Substitutions in a minibinder designed against a DUF4426 domain-containing protein

The target was a DUF4426 domain-containing protein from Xanthomonadaceae.

Target sequence: MRIPTSGLKAFALSAVLPLLGACSGGQAPTPAQFVPPTPAVAELGGQLRARYTLVPTLALDQAMARGYGIERREGTALLLVALRHDEGDGNERGVEGEVRAQARDLSGRQQQVAMRTLRSGDYVDHVGLVDIGPRDVIRVEVDAVVEGRSYRFDFQRNL

Starting binder sequence: DDDDEPDGILRTVEVILETPADPDIKDYVIPMIFRFLFANLPAGVTAKLTVRNEGGITTFTVTLSSYYKKRLRRLERKLRKFLRKLKEELEQ

Co-folded model of the target and the binder:
Amino acid sequence: MRIPTSGLKAFALSAVLPLLGACSGGQAPTPAQFVPPTPAVAELGGQLRARYTLVPTLALDQAMARGYGIERREGTALLLVALRHDEGDGNERGVEGEVRAQARDLSGRQQQVAMRTLRSGDYVDHVGLVDIGPRDVIRVEVDAVVEGRSYRFDFQRNL
Amino acid sequence: DDDDEPDGILRTVEVILETPADPDIKDYVIPMIFRFLFANLPAGVTAKLTVRNEGGITTFTVTLSSYYKKRLRRLERKLRKFLRKLKEELEQ
């Protein structure tokens, strides 16, 4: 019995294979797709900046929600804040700090946002949940402390 | 800064990570890619993550699109470095 593996017939088999098998599997799960919103940036001064977003938790993929330690639930939005230092060469690096936030709806109702720090590899994200109503407009005020200095920014989002 | 202007040409780039099909690997990789994008995605660039399981392999495809050539190229370079490092970590 000879070895078929070195045979020239392997090239013919390869030519048949590229067509279609990779694209379909009767048992394979449907591909998951996700389009993250572009994070906004607040310039805090001294080359310190905050990248932030506020997104309904129902817009998150389940694995993303698990990675942030939150549940996808109607009536809630995820607040993310990352403090970054602009290195001046097109690069940024993460910065340690304390982050607090408050949210206000159009009626003026105010909530303190419980922020917690999530560390993973080289990333430090500040994560909070905001209660929201249908088609809500939320104003968020964020306070950060970095190396003993205080910074503040605010933003508004239509949810 | 001033030379990163939109030029009317939409450019699209795909960057791919393949791993063994394993729910624990997926649960680690997907959040890491999202955190990379949250930290690095600039204005004017859109991203899409597609996750496909087939034949014991999971394929993570990050598709980047932009009219801004320089910021797209910079993000692509950062993404390729990030995914290479992530793959090395998974192979330990």

All structures and outcomes reported here were predicted by computation, and none was measured.

Trial 1. The Leu37Met form of the binder was predicted to grip the target about as tightly as the starting design. Leu37, in the binder's first helix, had grazed target Pro36 and Pro39, whereas methionine rested against Pro36. Binder Ile30 gained a contact with target Phe34, and binder Lys48 lost one with target Val35. This exchange of similarly sized nonpolar side chains was not kept.

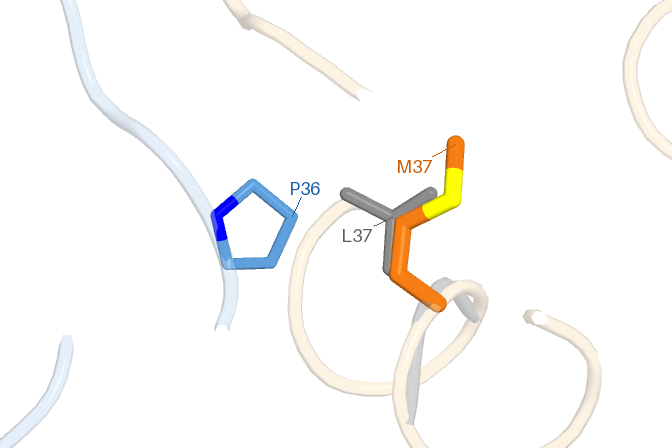
Leu37Met beside target Pro36, with the old side chain in gray, the new one in orange and target residues in blue. Here and below, any dashes link polar atoms that lie close in one sampled model; some don't hold up in repeat predictions, and the text doesn't count them.

Trial 2. Carrying Arg52Tyr, the binder was expected to bind much like the starting design, still the best so far. Arginine and tyrosine both lay against target Pro31 from the binder's second strand, suggesting that this contact did not depend on a positive charge. Arg52 was retained.

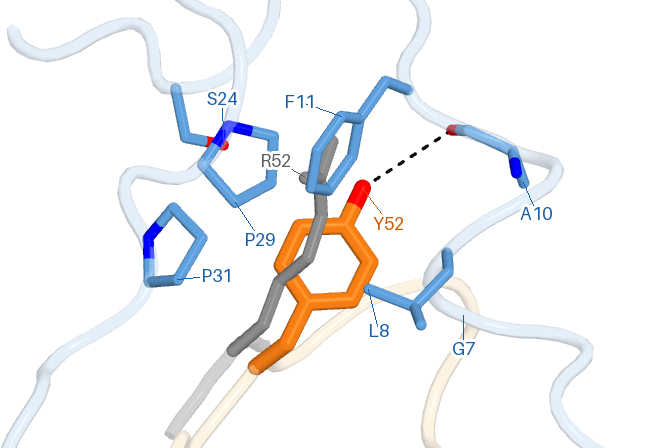
Arg52Tyr with nearby target residues, including Phe11, Pro29 and Pro31.

Trial 3. The Arg74Gln mutant was modelled as binding about as avidly as the best design so far. Arg74, in the binder's second helix, had only brushed target Gly90, and the shorter, uncharged glutamine made no lasting contact. There was apparently little to lose here, and the swap was not adopted.

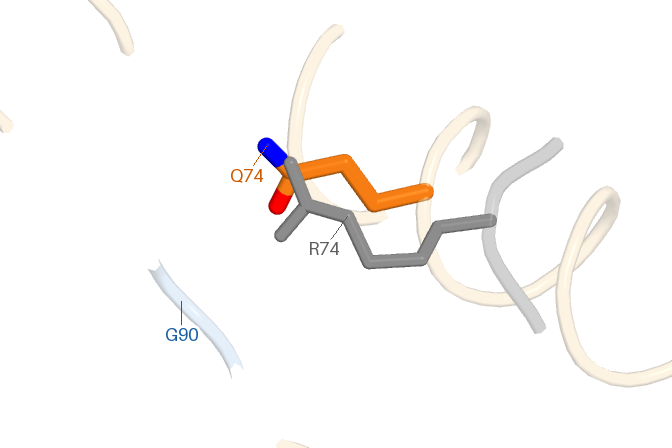
Arg74Gln and target Gly90.

Trial 4. The Pro42Asn variant was predicted to associate with the target more readily than the best design so far. Pro42, in the loop after the binder's first helix, had made only glancing contact with target Thr38 and Arg51. Asparagine formed a hydrogen bond with Arg51, a strand residue already bonded to the backbone of binder Ala39 and Leu41. Its amide can accept a hydrogen bond, as the proline ring cannot, which plausibly explained the gain. The swap was carried forward.

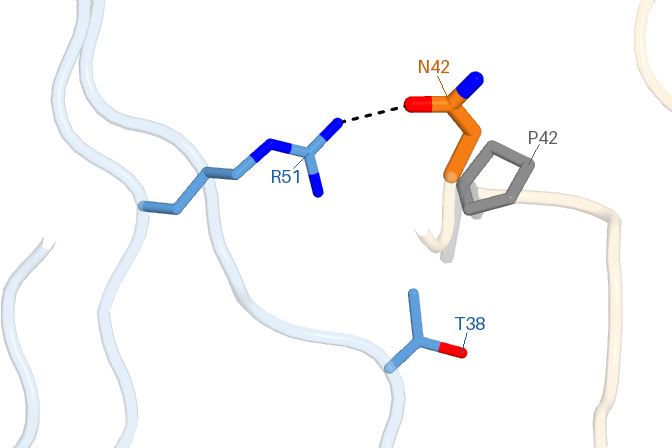
Pro42Asn with target Thr38 and Arg51.

Trial 5. With Lys48Val, predicted binding was essentially indistinguishable from that of the best design so far. Valine lay against target Gln33 and Val35, just as lysine had, and binder Lys78 gained a hydrogen bond to the backbone of target Gly90. Position 48 sat in the binder strand that paired with the target through backbone hydrogen bonds, which may be why its side chain mattered little. Lys48 stayed.

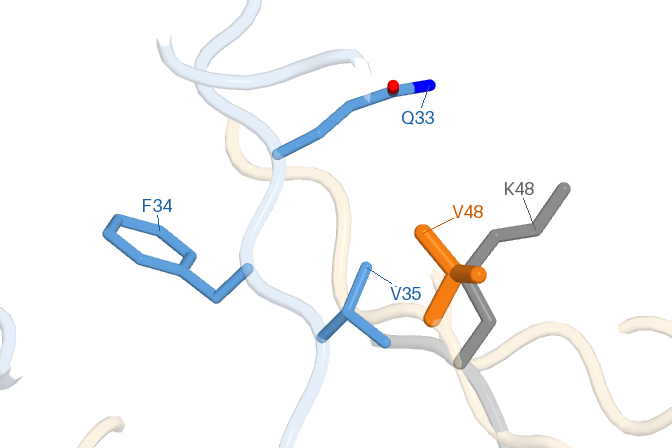
Lys48Val alongside target Gln33, Phe34 and Val35.

Trial 6. When Arg35Leu and Leu41Val were introduced together, the binder was expected to bind far less strongly than the best design so far. Arg35, in the first helix, had formed a salt bridge with target Asp125 and touched Tyr68, Leu118 and Ser120. Leu41, in the following loop, had rested on target Thr38 and Pro39, with its backbone hydrogen-bonded to Arg51. The variant could not be placed reliably on the target, so its contacts were unknown and the loss could not be assigned to either swap. Both were discarded.

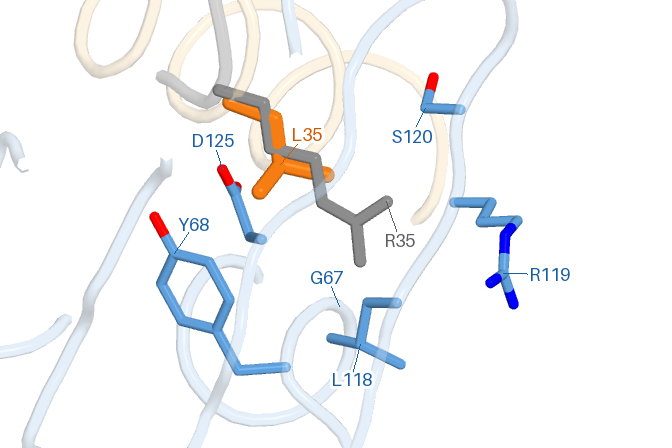
The Arg35Leu swap with target Tyr68, Leu118, Ser120 and Asp125.

Trial 7. The Phe34Ile form of the binder had a much weaker predicted grip than the best design so far. Binder Phe34, in the first helix, had lain against both target Phe34 and target Met64, but isoleucine reached only Met64. Binder Ile30 picked up target Phe34 and binder Leu37 met target Pro36, while binder Pro31 lost target Ala63. A smaller, branched side chain probably could not replace the flat ring across this nonpolar patch. The swap was rejected.

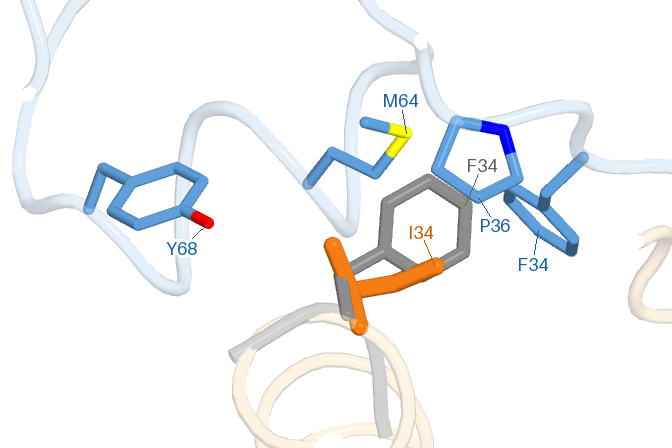
Phe34Ile with target Phe34, Pro36, Met64 and Tyr68.

Trial 8. Carrying Arg35Ile, the binder was probably weaker than the best design so far. Isoleucine still touched target Tyr68, Leu118, Ser120 and Asp125, but made no salt bridge. Binder Leu41 lost target Thr38 and Pro39, and the contacts of binder Ile30, Pro31 and Leu37 shifted as in trial 7. Isoleucine branches close to the backbone and offers nothing polar to Asp125, so it may have fitted poorly and shifted the helix. Arg35 was retained.

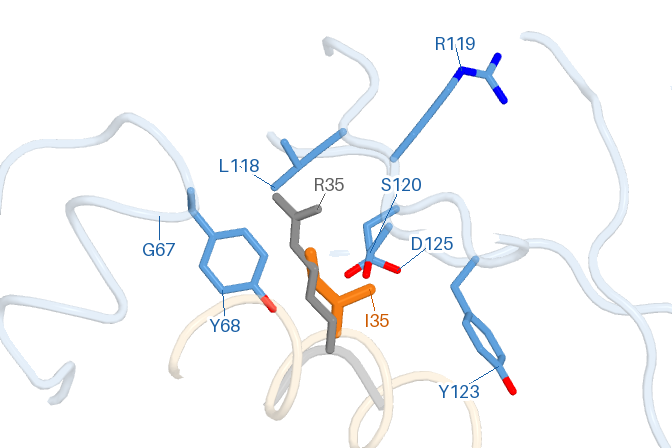
Arg35Ile with target Tyr68, Leu118, Ser120 and Asp125.

Trial 9. The Phe38His mutant was predicted to bind less avidly than the best design so far. Phe38, late in the binder's first helix, had nestled among target Pro39, Arg51, Tyr52, Thr53, Leu80, Val81 and Ala82. Histidine kept Pro39, Arg51 and Leu80 and hydrogen-bonded to Thr53, but lost Tyr52, Val81 and Ala82. The new bond apparently did not make up for filling this pocket with a smaller, more polar ring. The swap was dropped.

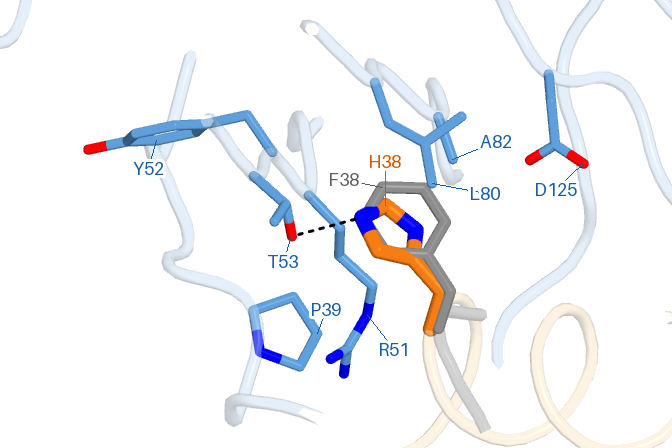
Phe38His among target Pro39, Arg51, Tyr52, Thr53, Leu80 and Ala82.

Trial 10. The Pro31Phe variant was modelled as associating more readily than the best design so far. Binder Pro31, in the first helix, had touched Ala63 and Gly67 in a target helix, whereas phenylalanine lay against Gly67 and Tyr68. Binder Asp27 gained target Ala63, binder Phe34 traded target Phe34 for Tyr68, and binder Arg35 left Tyr68. Glycine leaves room for a ring to lie close to a helix, and removing proline may also have steadied the binder's own helix. The swap was carried forward with Pro42Asn.

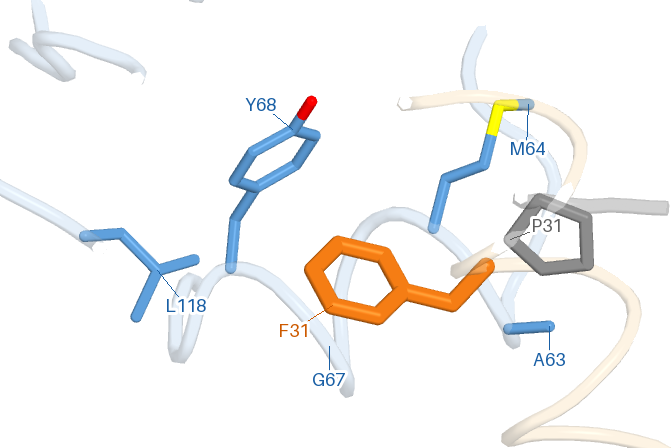
Pro31Phe with target Ala63, Met64, Gly67 and Tyr68.

Trial 11. With Arg35Met, predicted affinity was about level with that of the best design so far. In that design, Arg35 had formed a salt bridge with target Asp125 and both touched Leu118 and hydrogen-bonded to its backbone. Methionine instead lay against target Ser120 and Tyr123, while binder Phe34 regained target Phe34 and binder Phe38 reached Asp125. The salt bridge thus seemed dispensable, at least with Phe31 present and a flexible, unbranched replacement. The swap was not kept.

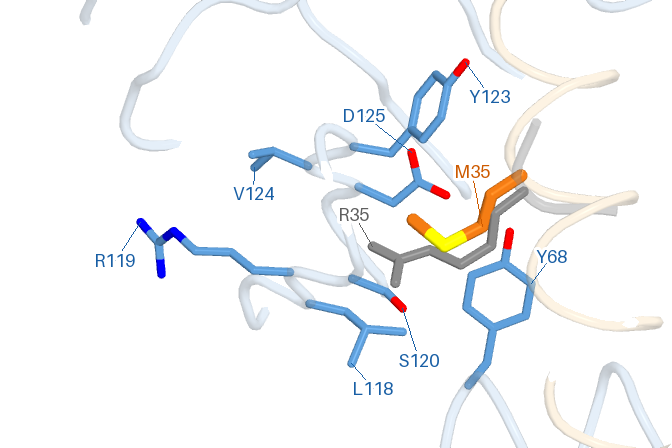
Arg35Met with target Leu118, Ser120, Tyr123 and Asp125.

Trial 12. Once edited by Ala43Glu, the binder was expected to bind about as strongly as the best design so far. Ala43, in a binder loop, had skimmed target Thr38, and glutamate found no stable partner. Binder Phe34 exchanged target Tyr68 for target Phe34. Position 43 appeared peripheral enough to tolerate a charge, and alanine was left in place.

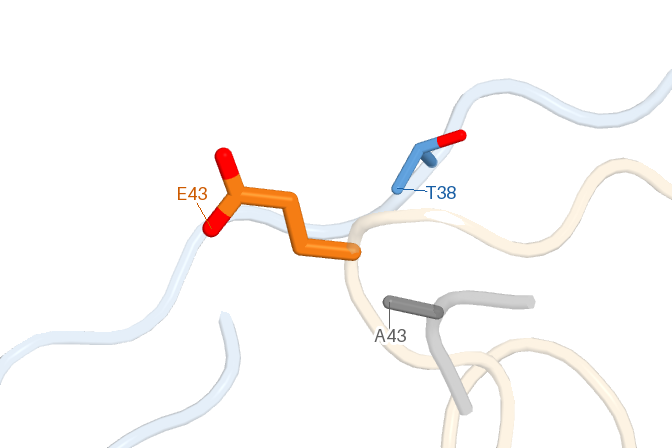
Ala43Glu and target Thr38.

Trial 13. The form carrying both Arg35Gln and Leu37Phe was predicted to grip the target more tightly than the best design so far. Gln35 gave up arginine's salt bridge and its links to target Leu118, but hydrogen-bonded to Ser120 and Asp125 and touched Tyr123. Phe37 rested against target Pro36, which leucine had only grazed. Binder Phe34 regained target Phe34, and binder Phe38 added a contact with target Asp125 and a backbone hydrogen bond to Arg51. An amide suits serine and aspartate partners, and aromatic rings stack well on proline, so either swap or both could have helped. Neither was tested alone, and both were carried forward.

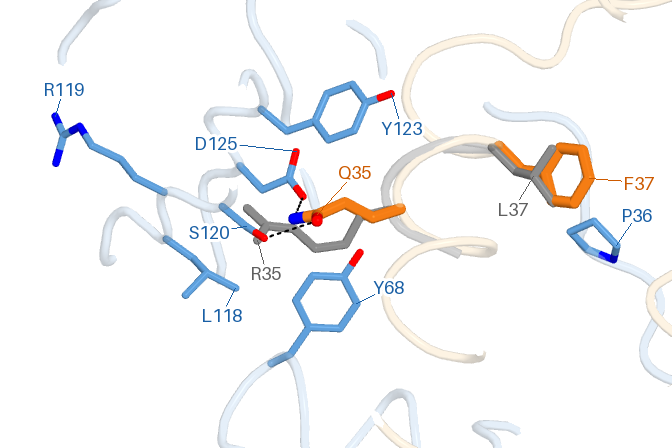
Arg35Gln and Leu37Phe with target Pro36, Ser120, Tyr123 and Asp125.

Trial 14. Carrying Phe38Ile, the binder was expected to be far weaker than the best design so far. Isoleucine touched only target Leu80, losing the rest of the pocket and the backbone hydrogen bond to Arg51, although binder Phe34 gained target Asp61. Together with the histidine result, this suggested that the pocket needed the size and flat shape of phenylalanine as well as its nonpolar character. The swap was rejected.

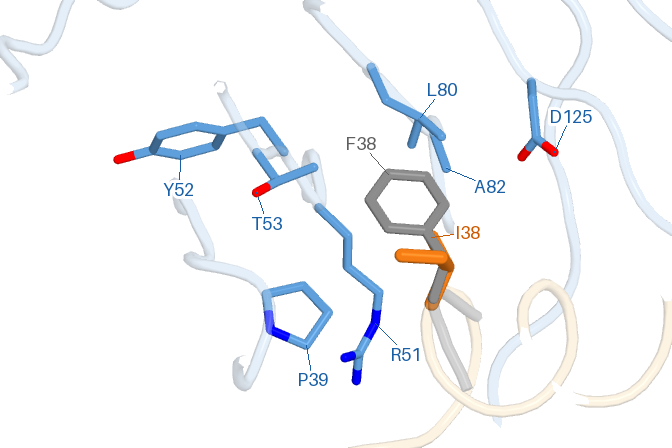
Phe38Ile among target Pro39, Arg51, Tyr52, Thr53, Leu80 and Ala82.

Trial 15. The Arg74Lys mutant was predicted to bind much as the best design so far did. Lysine kept arginine's contact with target Gly90 and added a hydrogen bond to the backbone of Asp89, while binder Lys85 lost its salt bridge with target Asp122. As with glutamine, the side chain here seemed to matter little, and Arg74 was retained.

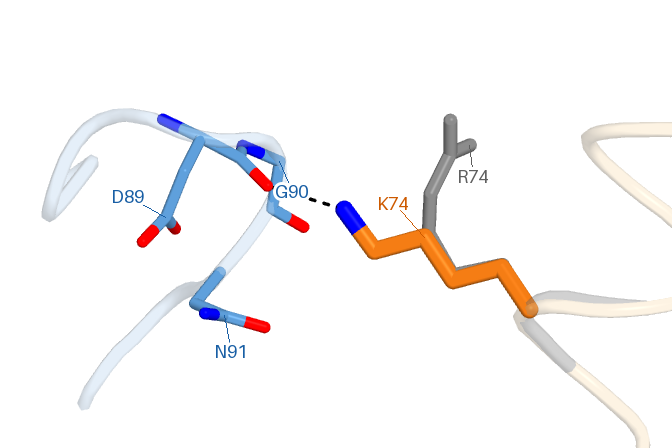
Arg74Lys with target Asp89, Gly90 and Asn91, the old binder laid onto the new pose.

The best design overall came from trial 13 and carried Pro31Phe, Arg35Gln, Leu37Phe and Pro42Asn. Its interface was modelled with confidence, and its predicted binding was far better than that of the starting design.

Final binder sequence: DDDDEPDGILRTVEVILETPADPDIKDYVIFMIFQFFFANLNAGVTAKLTVRNEGGITTFTVTLSSYYKKRLRRLERKLRKFLRKLKEELEQ

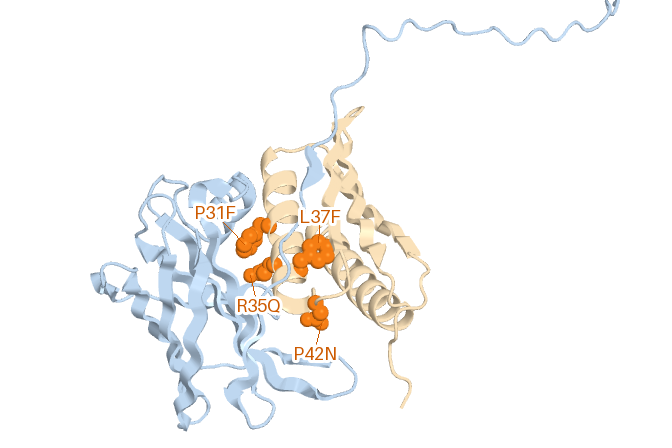
The final complex, with the target in pale blue, the binder in pale orange and side chains that differ from the start as orange spheres.

The predictions favored a binder whose first helix presented aromatic rings to the target: Phe38 in the pocket around target Tyr52, Leu80 and Ala82, Phe34 against target Phe34 and Met64, and Phe31 over target Gly67 and Tyr68. They also favored asparagine at binder position 42, bonded to target Arg51, and the combination of Gln35, bonded to target Ser120 and Asp125, with Phe37 on target Pro36. Beside the helix, binder Leu49 and Val51 paired through their backbones with target Phe34 and Ala32, an arrangement present from the start but not tested by any swap. The side chains tried at binder positions 43, 48, 52 and 74 made little difference. The changes to avoid, by these predictions, were above all isoleucine at binder position 34 or 38 and the Arg35Leu and Leu41Val pair, followed by histidine at 38 and isoleucine at 35.